# Fitting a nanobody to a flavobacterial HPt domain

How does a binder grip a helical surface where charged, polar and oily side chains sit side by side? Charges need partners once water is displaced, while nonpolar patches need a cover of matching shape. Here a nanobody faces that problem on an HPt domain-containing protein from Flavobacteriales.

Target: MSYKHPIDTTFISEQIGDSPEIIVEMSVVFLEVLREYQQSIKEGINSRDFASILLHAHKIKPSLSMFGLKGILEFVIEIEKAAHLEKDIINVLEFSNKVEAELPLIYHQVEEIIDRNS

Starting nanobody: EVQLVESGGGLVQTGDSLRLSCAASGSLFDVLSSAWFRQAPGKQRELVARVFFLDAIYYADFAKVRFTISRDTAKQTVYLQMSSLRPEDTAVYYCAVLMLSGRYWGQGTQVTVSS

Predicted complex (target, then binder):
């Protein structure tokens, strides 16, 4: 069965490097970036800190694009809009919950990539 | 560097429960993921479950109903609660963590489930 939001490492292979070591290094960094995003968004929502929410939603977009996670990127773009333009906590929660619901399978896919290339 | 020591294995009967523990020498808060794997005689090592930051959890299909992974960062320990054990669960169970520096493995703990 395929994943709803499959990771695609083609960009990394074509634009950065095609060695297993590069793919593993980028994947491990991606786990750390995802960890920072998850923690910072939860904290920003809890404190209603829209500037922090906007900052961390913005920061993760290059990594999501690099790993081909276009559906997740779309949710994050909606978080940015809600935090920046509307100060709309309801839409921030809606889209951040959509991202959070997918994170366990995204994490697992990253681990599979690391295992295949180790 | 992290050292991992598993405990809680043993000989049990079909239907019993066991709780495996994995004590870490470093902080589990800073690891990227923690996992339990198992290896039955004559088979390849297979994933049982992984726990990620903020308790995001993935279970292998065979483990979803009967097993629970958890982590207590205050005790620097990862657990695997196993229920309704079957002879097919007989294996060496390994704890593993992923850090920026690489993946680290424990030495394993034997679980044997008799009829």
């Amino acid at each position: 069965m395929s994943y709803k939001h499959p990771i695609d490492t083609t960009f990394i292979s074509e634009q950065i490097g095609d060695s297993p070591e590069i793919i593993v290094e980028m994947s491990v960094v991606f786990l750390e970036v995802l960890r920072e995003y998850q923690q910072s968004i939860k904290e920003g929502i809890n404190s209603r800190d829209f500037a922090s929410i906007l900052l961390h939603a913005h920061k993760i977009k290059p990594s999501l694009s690099m790993f081909g996670l276009k559906g997740i990127l779309e949710f994050v773009i909606e978080i940015e809009k809600a935090a920046h333009l509307e100060k709309d906590i309801i839409n921030v929660l809606e889209f951040s919950n959509k991202v959070e619901a997918e994170l366990p399978l995204i994490y697992h896919q990253v681990e599979e990539i690391i295992d295949r290339n180790s | 560097e992290v050292q991992l020591v598993e405990s809680g294995g043993g000989l049990v009967q079909t239907g019993d429960s066991l709780r495996l523990s994995c004590a870490a020498s470093g902080s589990l808060f800073d690891v990227l993921s923690s996992a339990w794997f198992r290896q039955a005689p004559g088979k390849q090592r297979e994933l049982v479950a992984r726990v990620f930051f903020l308790d995001a959890i993935y279970y292998a299909d065979f483990a979803k109903v009967r097993f629970t992974i958890s982590r207590d960062t205050a005790k620097q320990t990862v657990y695997l609660q196993m229920s309704s054990l079957r002879p097919e669960d007989t294996a060496v169970y390994y704890c593993a963590v992923l850090m920026l520096s690489g993946r680290y493995w424990g030495q394993g703990t034997q679980v044997t489930v008799s009829s």

All structures and binding effects here are model predictions, not experimental findings. Numbering is sequential along each chain, not an antibody scheme. Each round changes the baseline, the best nanobody so far.

## Round 1: R103F

What happens on changing R to F at position 103, in CDR3?

Prediction: The modelled interaction gets much weaker. Binder R103 forms salt bridges with target E111 and D115, whereas the variant cannot be placed reliably. A neutral ring probably leaves this acidic patch short of a partner. The baseline stays.

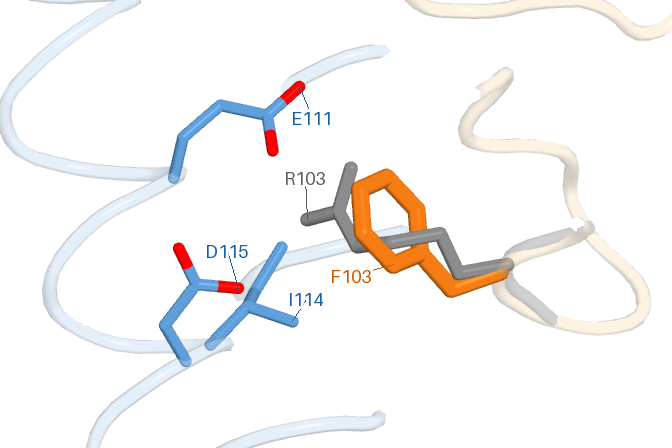
R103F overlaid on the baseline pose near target E111, I114 and D115, with the old side chain gray, the new one orange and target residues blue. The close-ups each come from a single predicted structure, whose polar contacts are dashed; only those that persist from model to model count as bonds in the text.

## Round 2: F52T

How does F to T at position 52, in CDR2, fare?

Prediction: It is computed to be strongly unfavorable. Binder F52 rests against target Y107 and E111; with threonine, no dependable binding arrangement emerges. The small, polar side chain likely cannot cover the same surface, and F52 is kept.

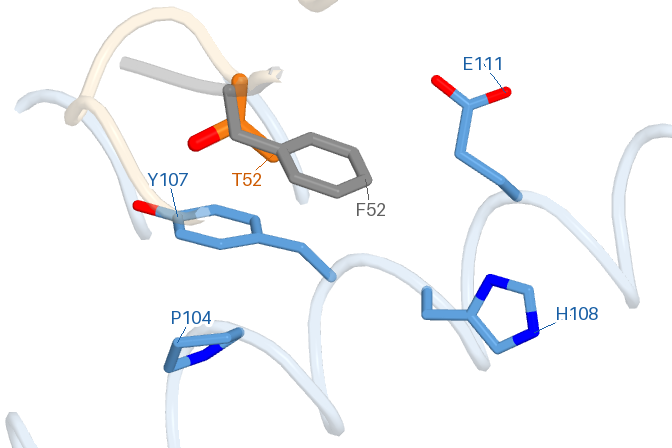
F52T overlaid on the baseline pose beside target P104, Y107, H108 and E111.

## Round 3: V31A

What follows from V to A at position 31, in CDR1?

Prediction: The modelled interaction gets much stronger. Both side chains only graze target R35, so the gains lie elsewhere. Binder R50 adds a hydrogen bond to target H108, and binder F53 and L54 reach target L34 and Q39, respectively. The smaller residue may let the loops settle differently. A31 enters the baseline.

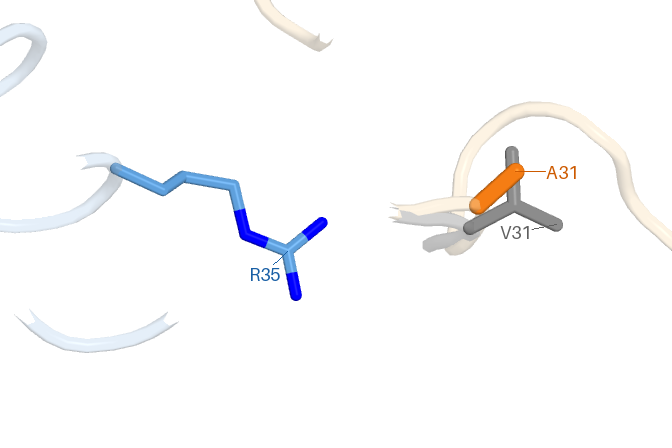
V31A beside target R35.

## Round 4: F29L

What does F to L at position 29, also in CDR1, do?

Prediction: It weakens the modelled interaction. Either residue makes only marginal contact with target R35, so the contacts do not explain the loss. The ring might support the loop's shape. F29 remains.

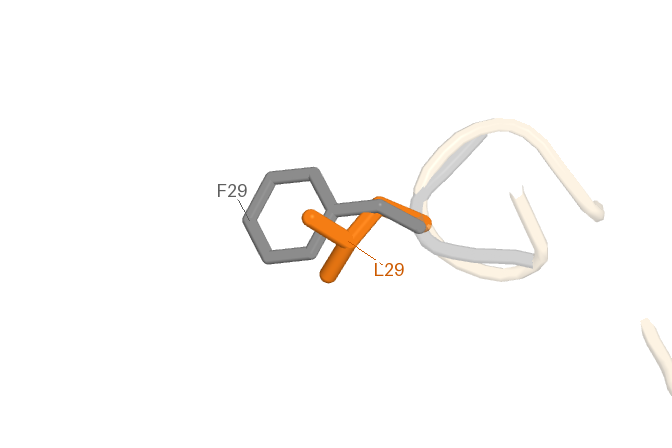
F29L, with no target residue near enough to be drawn.

## Round 5: L54D, A56S, M99K

What comes of combining L to D at position 54, A to S at position 56 and M to K at position 99?

Prediction: The set is computed to be favorable. In CDR2, L54 lies against target Q38 and Q39; D54 keeps the Q38 contact and adds a hydrogen bond to it, though its charge sits near that of target E100. Binder S56 retains alanine's contact with target P104 but not Y107. In CDR3, K99 brushes target V28, where methionine had no lasting contact.

Binder R50 loses its hydrogen bond to target H108, and binder F53 leaves target L31 and L34. The new hydrogen bond may help offset this, but no replacement can be credited alone. All three are carried forward.

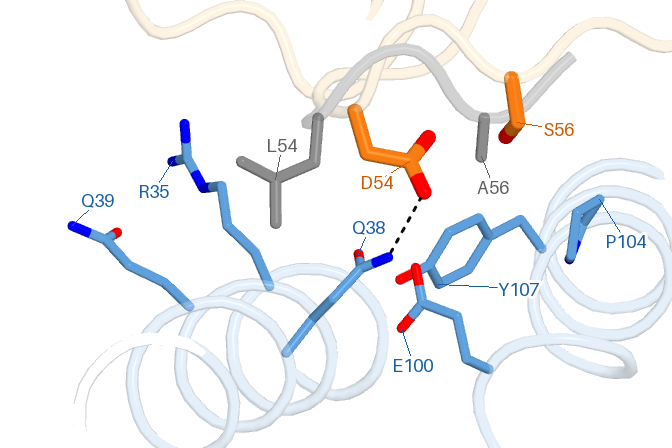
L54D and A56S among target R35, Q38, Q39, E100, P104 and Y107.

## Round 6: Y58K

What is the effect of Y to K at position 58, in CDR2?

Prediction: The modelled interaction gets weaker. Binder Y58 spans target L105 and H108, while lysine keeps only H108. A flexible, charged chain seems a poorer cover for leucine than a flat ring. Y58 stays.

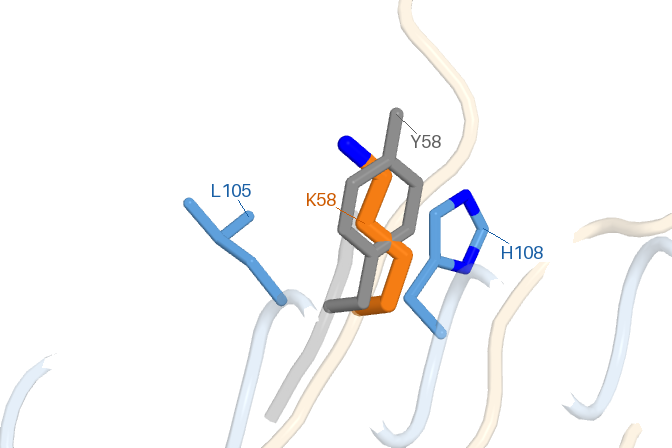
Y58K beside target L105 and H108.

## Round 7: R50N, F52M, F53L

How does CDR2 respond to R to N at position 50, F to M at position 52 and F to L at position 53?

Prediction: The combination is computed to be highly unfavorable, and its placement is uncertain. In the baseline, R50 pairs with target E111 and D115, F52 meets target Y107, H108 and E111, and F53 meets target R35 and Y107. Losing the charge or either ring could be responsible. None is adopted.

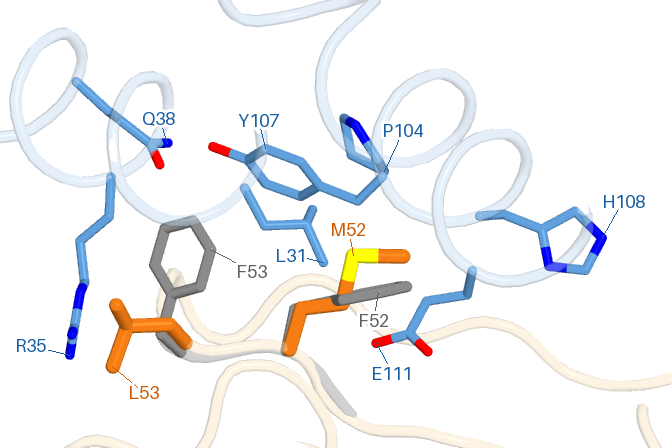
F52M and F53L overlaid on the baseline pose near target R35, Y107, H108 and E111.

## Round 8: Y58E

What about Y to E at position 58?

Prediction: A weaker modelled interaction results. Like lysine, glutamate touches target H108 but loses L105. Since both charges fare worse, the missing nonpolar cover is a likelier cause than the sign of the charge. The baseline is unchanged.

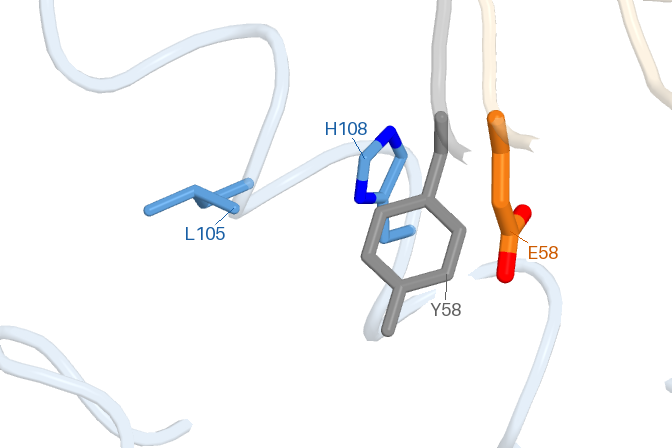
Y58E beside target L105 and H108.

## Round 9: S33T, F52L, Y58F

What happens with S to T at position 33, F to L at position 52 and Y to F at position 58?

Prediction: The modelled interaction gets far weaker, with no trustworthy arrangement. In the baseline, CDR1 residue S33 hydrogen-bonds to target E111, while binder F52 and Y58 together cover target L105, Y107 and H108. Removing the ring at 52 is a plausible cause, as in round 2, but is not isolated here. The set is dropped.

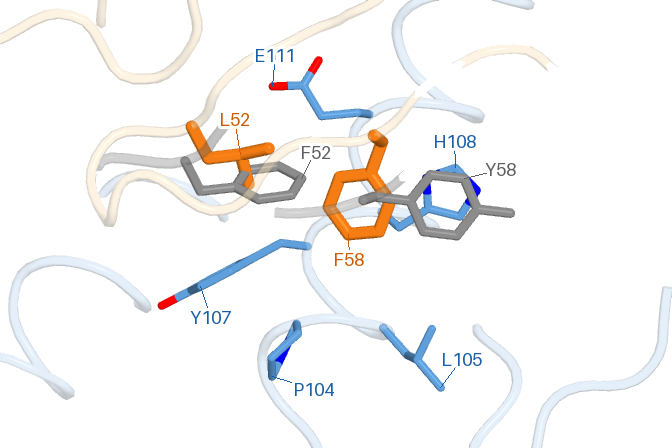
F52L and Y58F near target P104, L105, Y107, H108 and E111.

## Round 10: D30Y, S33G, S56M

How do D to Y at position 30, S to G at position 33 and S to M at position 56 fare together?

Prediction: They are computed to be very unfavorable, and the complex is poorly defined. Baseline D30, in CDR1, only skims target R35, S33 bonds to target E111, and S56 sits against target P104. The bulkier residues at 30 and 56 might crowd the interface, though their effects cannot be separated. The baseline stands.

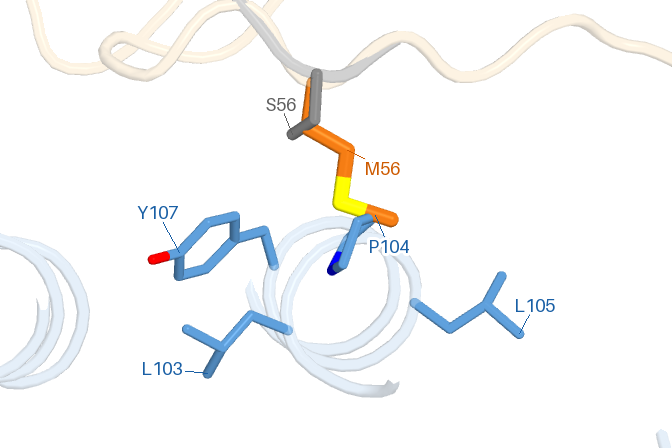
S56M overlaid on the baseline pose near target L103, P104, L105 and Y107.

## Round 11: L32F

What does L to F at position 32, in CDR1, bring?

Prediction: The modelled interaction gets stronger. Leucine touches target L31 and E32; phenylalanine keeps L31 and trades E32 for R35 and Y107. A broad ring plausibly suits this mix of aliphatic, arginine and aromatic surfaces. Binder R50 also regains its hydrogen bond to target H108, and binder F53 adds target Q38 and Q39. F32 joins the baseline.

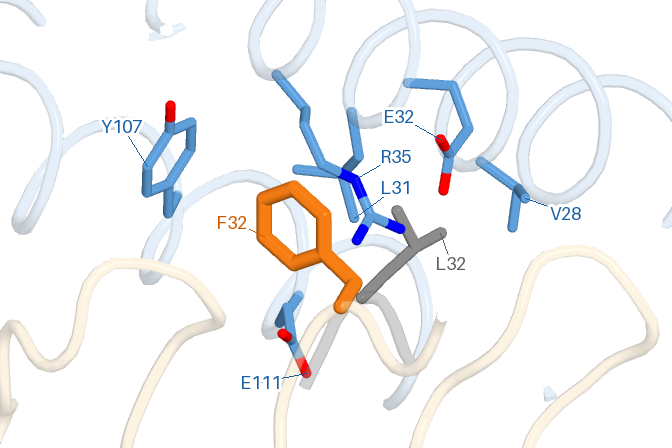
L32F among target V28, L31, E32, R35, Y107 and E111.

## Round 12: F32H, F53V, D54T

What follows from F to H at position 32, F to V at position 53 and D to T at position 54?

Prediction: Together they greatly weaken the modelled interaction. Binder H32 holds none of phenylalanine's contacts, and V53 keeps target R35 but loses Q38, Q39 and Y107. Binder T54 preserves the hydrogen bond to target Q38 and touches R35, while the backbone of binder D30 loses its bond to R35.

Binder L98 and L100 gain contact with target I114 and V28, respectively, apparently too little to make up for the two phenylalanines. Nothing is carried forward.

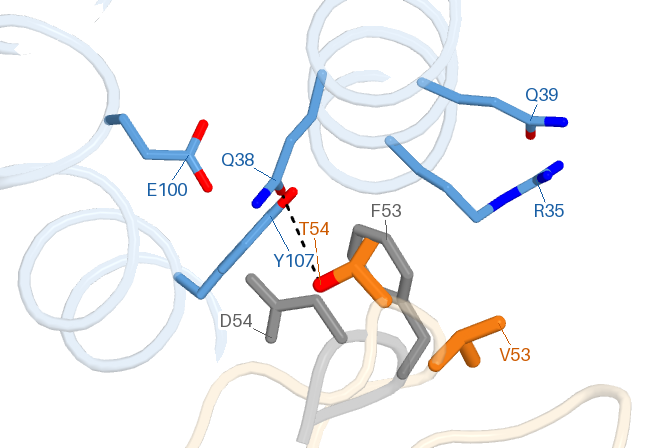
D54T and F53V near target R35, Q38, Q39, E100 and Y107.

## Round 13: F32D, F52S, Y58F

What results from F to D at position 32, F to S at position 52 and Y to F at position 58?

Prediction: The computed effect is strongly unfavorable, and the nanobody's position is unresolved. Baseline F32 and F52 both touch target Y107, while Y58 covers target L105 and H108. Small polar residues at 32 and 52 probably strip away the cover around Y107. The baseline is retained.

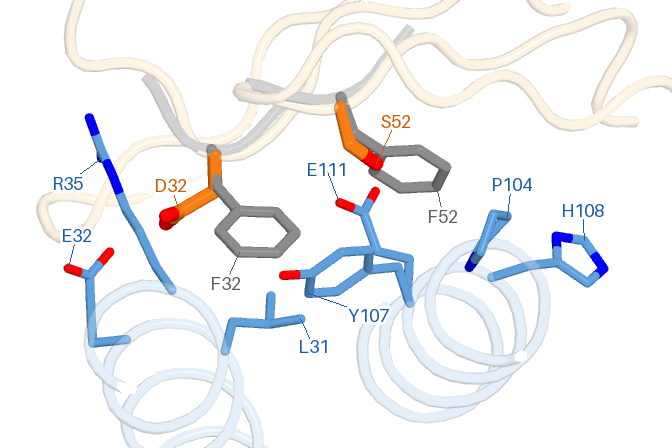
F32D and F52S near target L31, R35, Y107 and H108.

## Round 14: R50H, D54N, Y58N

What is the effect of R to H at position 50, D to N at position 54 and Y to N at position 58?

Prediction: The modelled interaction becomes much weaker, without a credible binding geometry. Baseline R50 links target H108, E111 and D115, D54 bonds to target Q38, and Y58 covers target L105 and H108. Histidine is shorter than arginine and mostly neutral, and asparagine lacks tyrosine's ring; either loss could matter. All three are discarded.

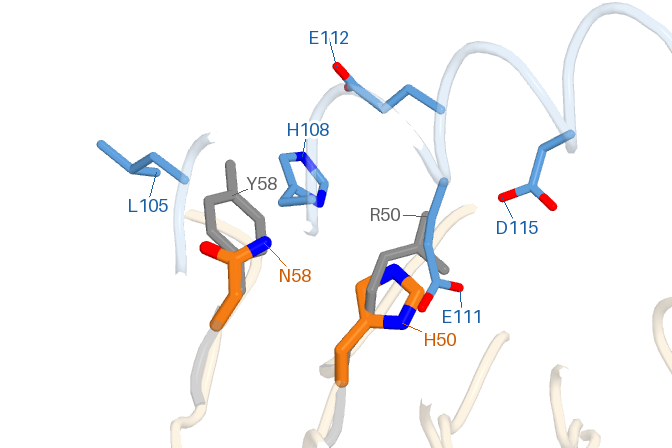
R50H and Y58N overlaid on the baseline pose near target L105, H108, E111 and D115.

## Round 15: Y58F

What does Y to F at position 58 do alone?

Prediction: The modelled interaction is essentially unchanged. Phenylalanine keeps both target L105 and H108, suggesting that the ring matters more than the hydroxyl. The losses in rounds 9 and 13 therefore probably stem from the other replacements. Y58 stays in the baseline.

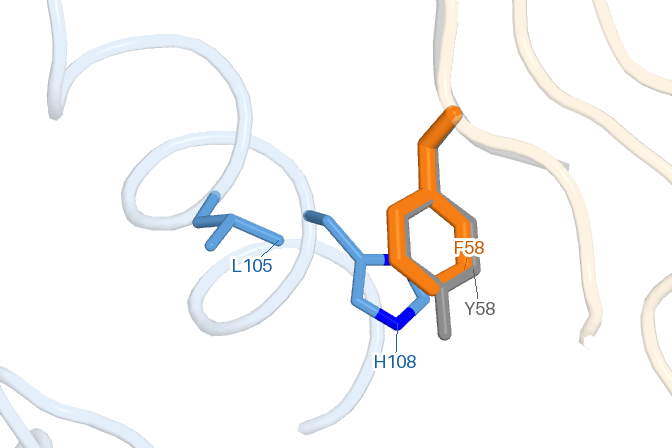
Y58F beside target L105 and H108.

## Round 16: F32I

How does F to I at position 32 compare?

Prediction: It is computed to be sharply unfavorable. Isoleucine keeps target L31 but loses R35 and Y107. Binder F53 also leaves target Q38 and Q39, and binder L98 leaves target E111. Oiliness alone seems insufficient: like leucine, isoleucine lacks the ring's reach. F32 is kept.

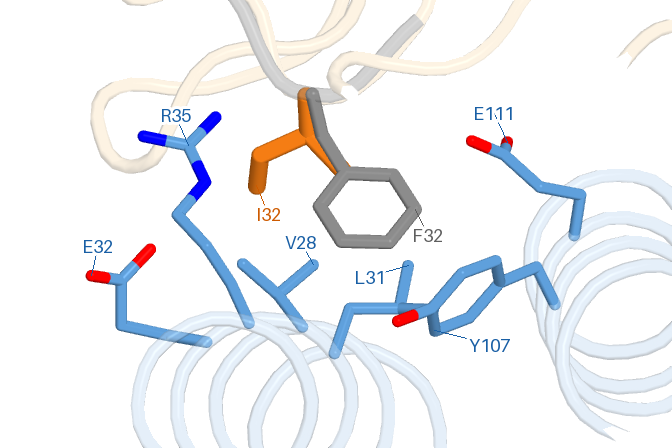
F32I among target V28, L31, E32, R35, Y107 and E111.

## Round 17: S33G

What happens with S to G at position 33 by itself?

Prediction: The computed effect is roughly neutral. Serine's hydrogen bond to target E111 gives way to a glancing contact. Binder F32 trades target Y107 for E32, binder F53 loses target Q39, and binder R50 and L98 gain packing against target H108 and I114, respectively. The hydrogen bond appears dispensable, perhaps because these shifts compensate. The baseline keeps S33.

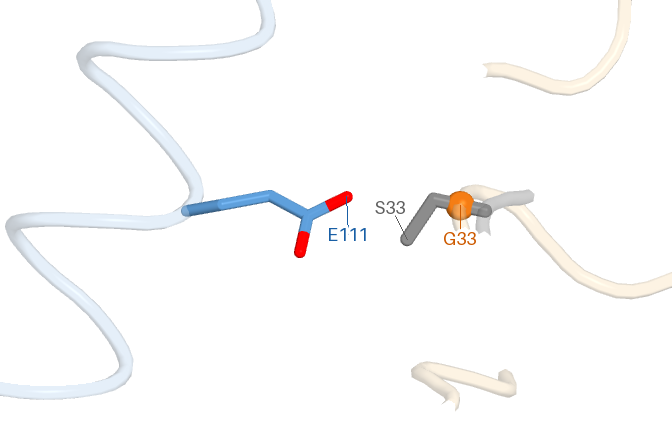
S33G beside target E111.

## The resulting nanobody

The best design is the round 11 baseline, carrying V31A, L32F, L54D, A56S and M99K. Its modelled interaction is much stronger than the starting design's, and its interface is predicted with confidence.

Final nanobody: EVQLVESGGGLVQTGDSLRLSCAASGSLFDAFSSAWFRQAPGKQRELVARVFFDDSIYYADFAKVRFTISRDTAKQTVYLQMSSLRPEDTAVYYCAVLKLSGRYWGQGTQVTVSS

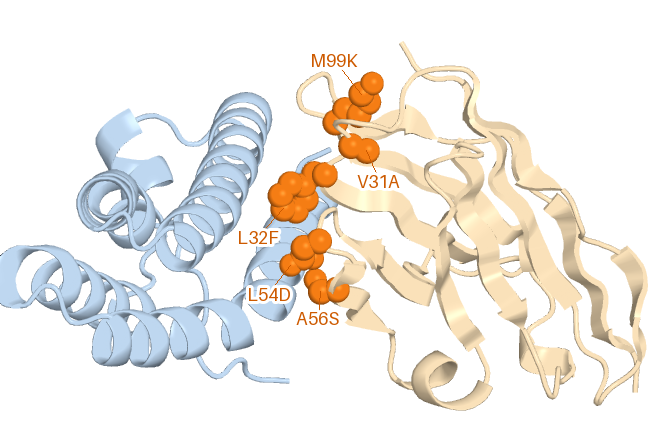
The final complex, with the target pale blue, the binder pale orange and the side chains that differ from the start as orange spheres.

## What this target wants

The predictions favor aromatic cover around target Y107, supplied by binder F32, F52 and F53, with F or Y at binder position 58 over target L105 and H108. They also favor positive charge facing target E111 and D115, from binder R103 and R50. The evidence for R50 and F53 comes from their contacts and from combined replacements only.

Binder position 31 does better with alanine than valine, and position 29 with phenylalanine than leucine. Position 33 accepts serine or glycine. A hydrogen bond from binder position 54 to target Q38 may help, though it is never tested alone.

The predictions argue against trading the binder's interface rings for smaller or aliphatic side chains, putting either charge at position 58, or removing the positive charge that meets the target's acidic patch.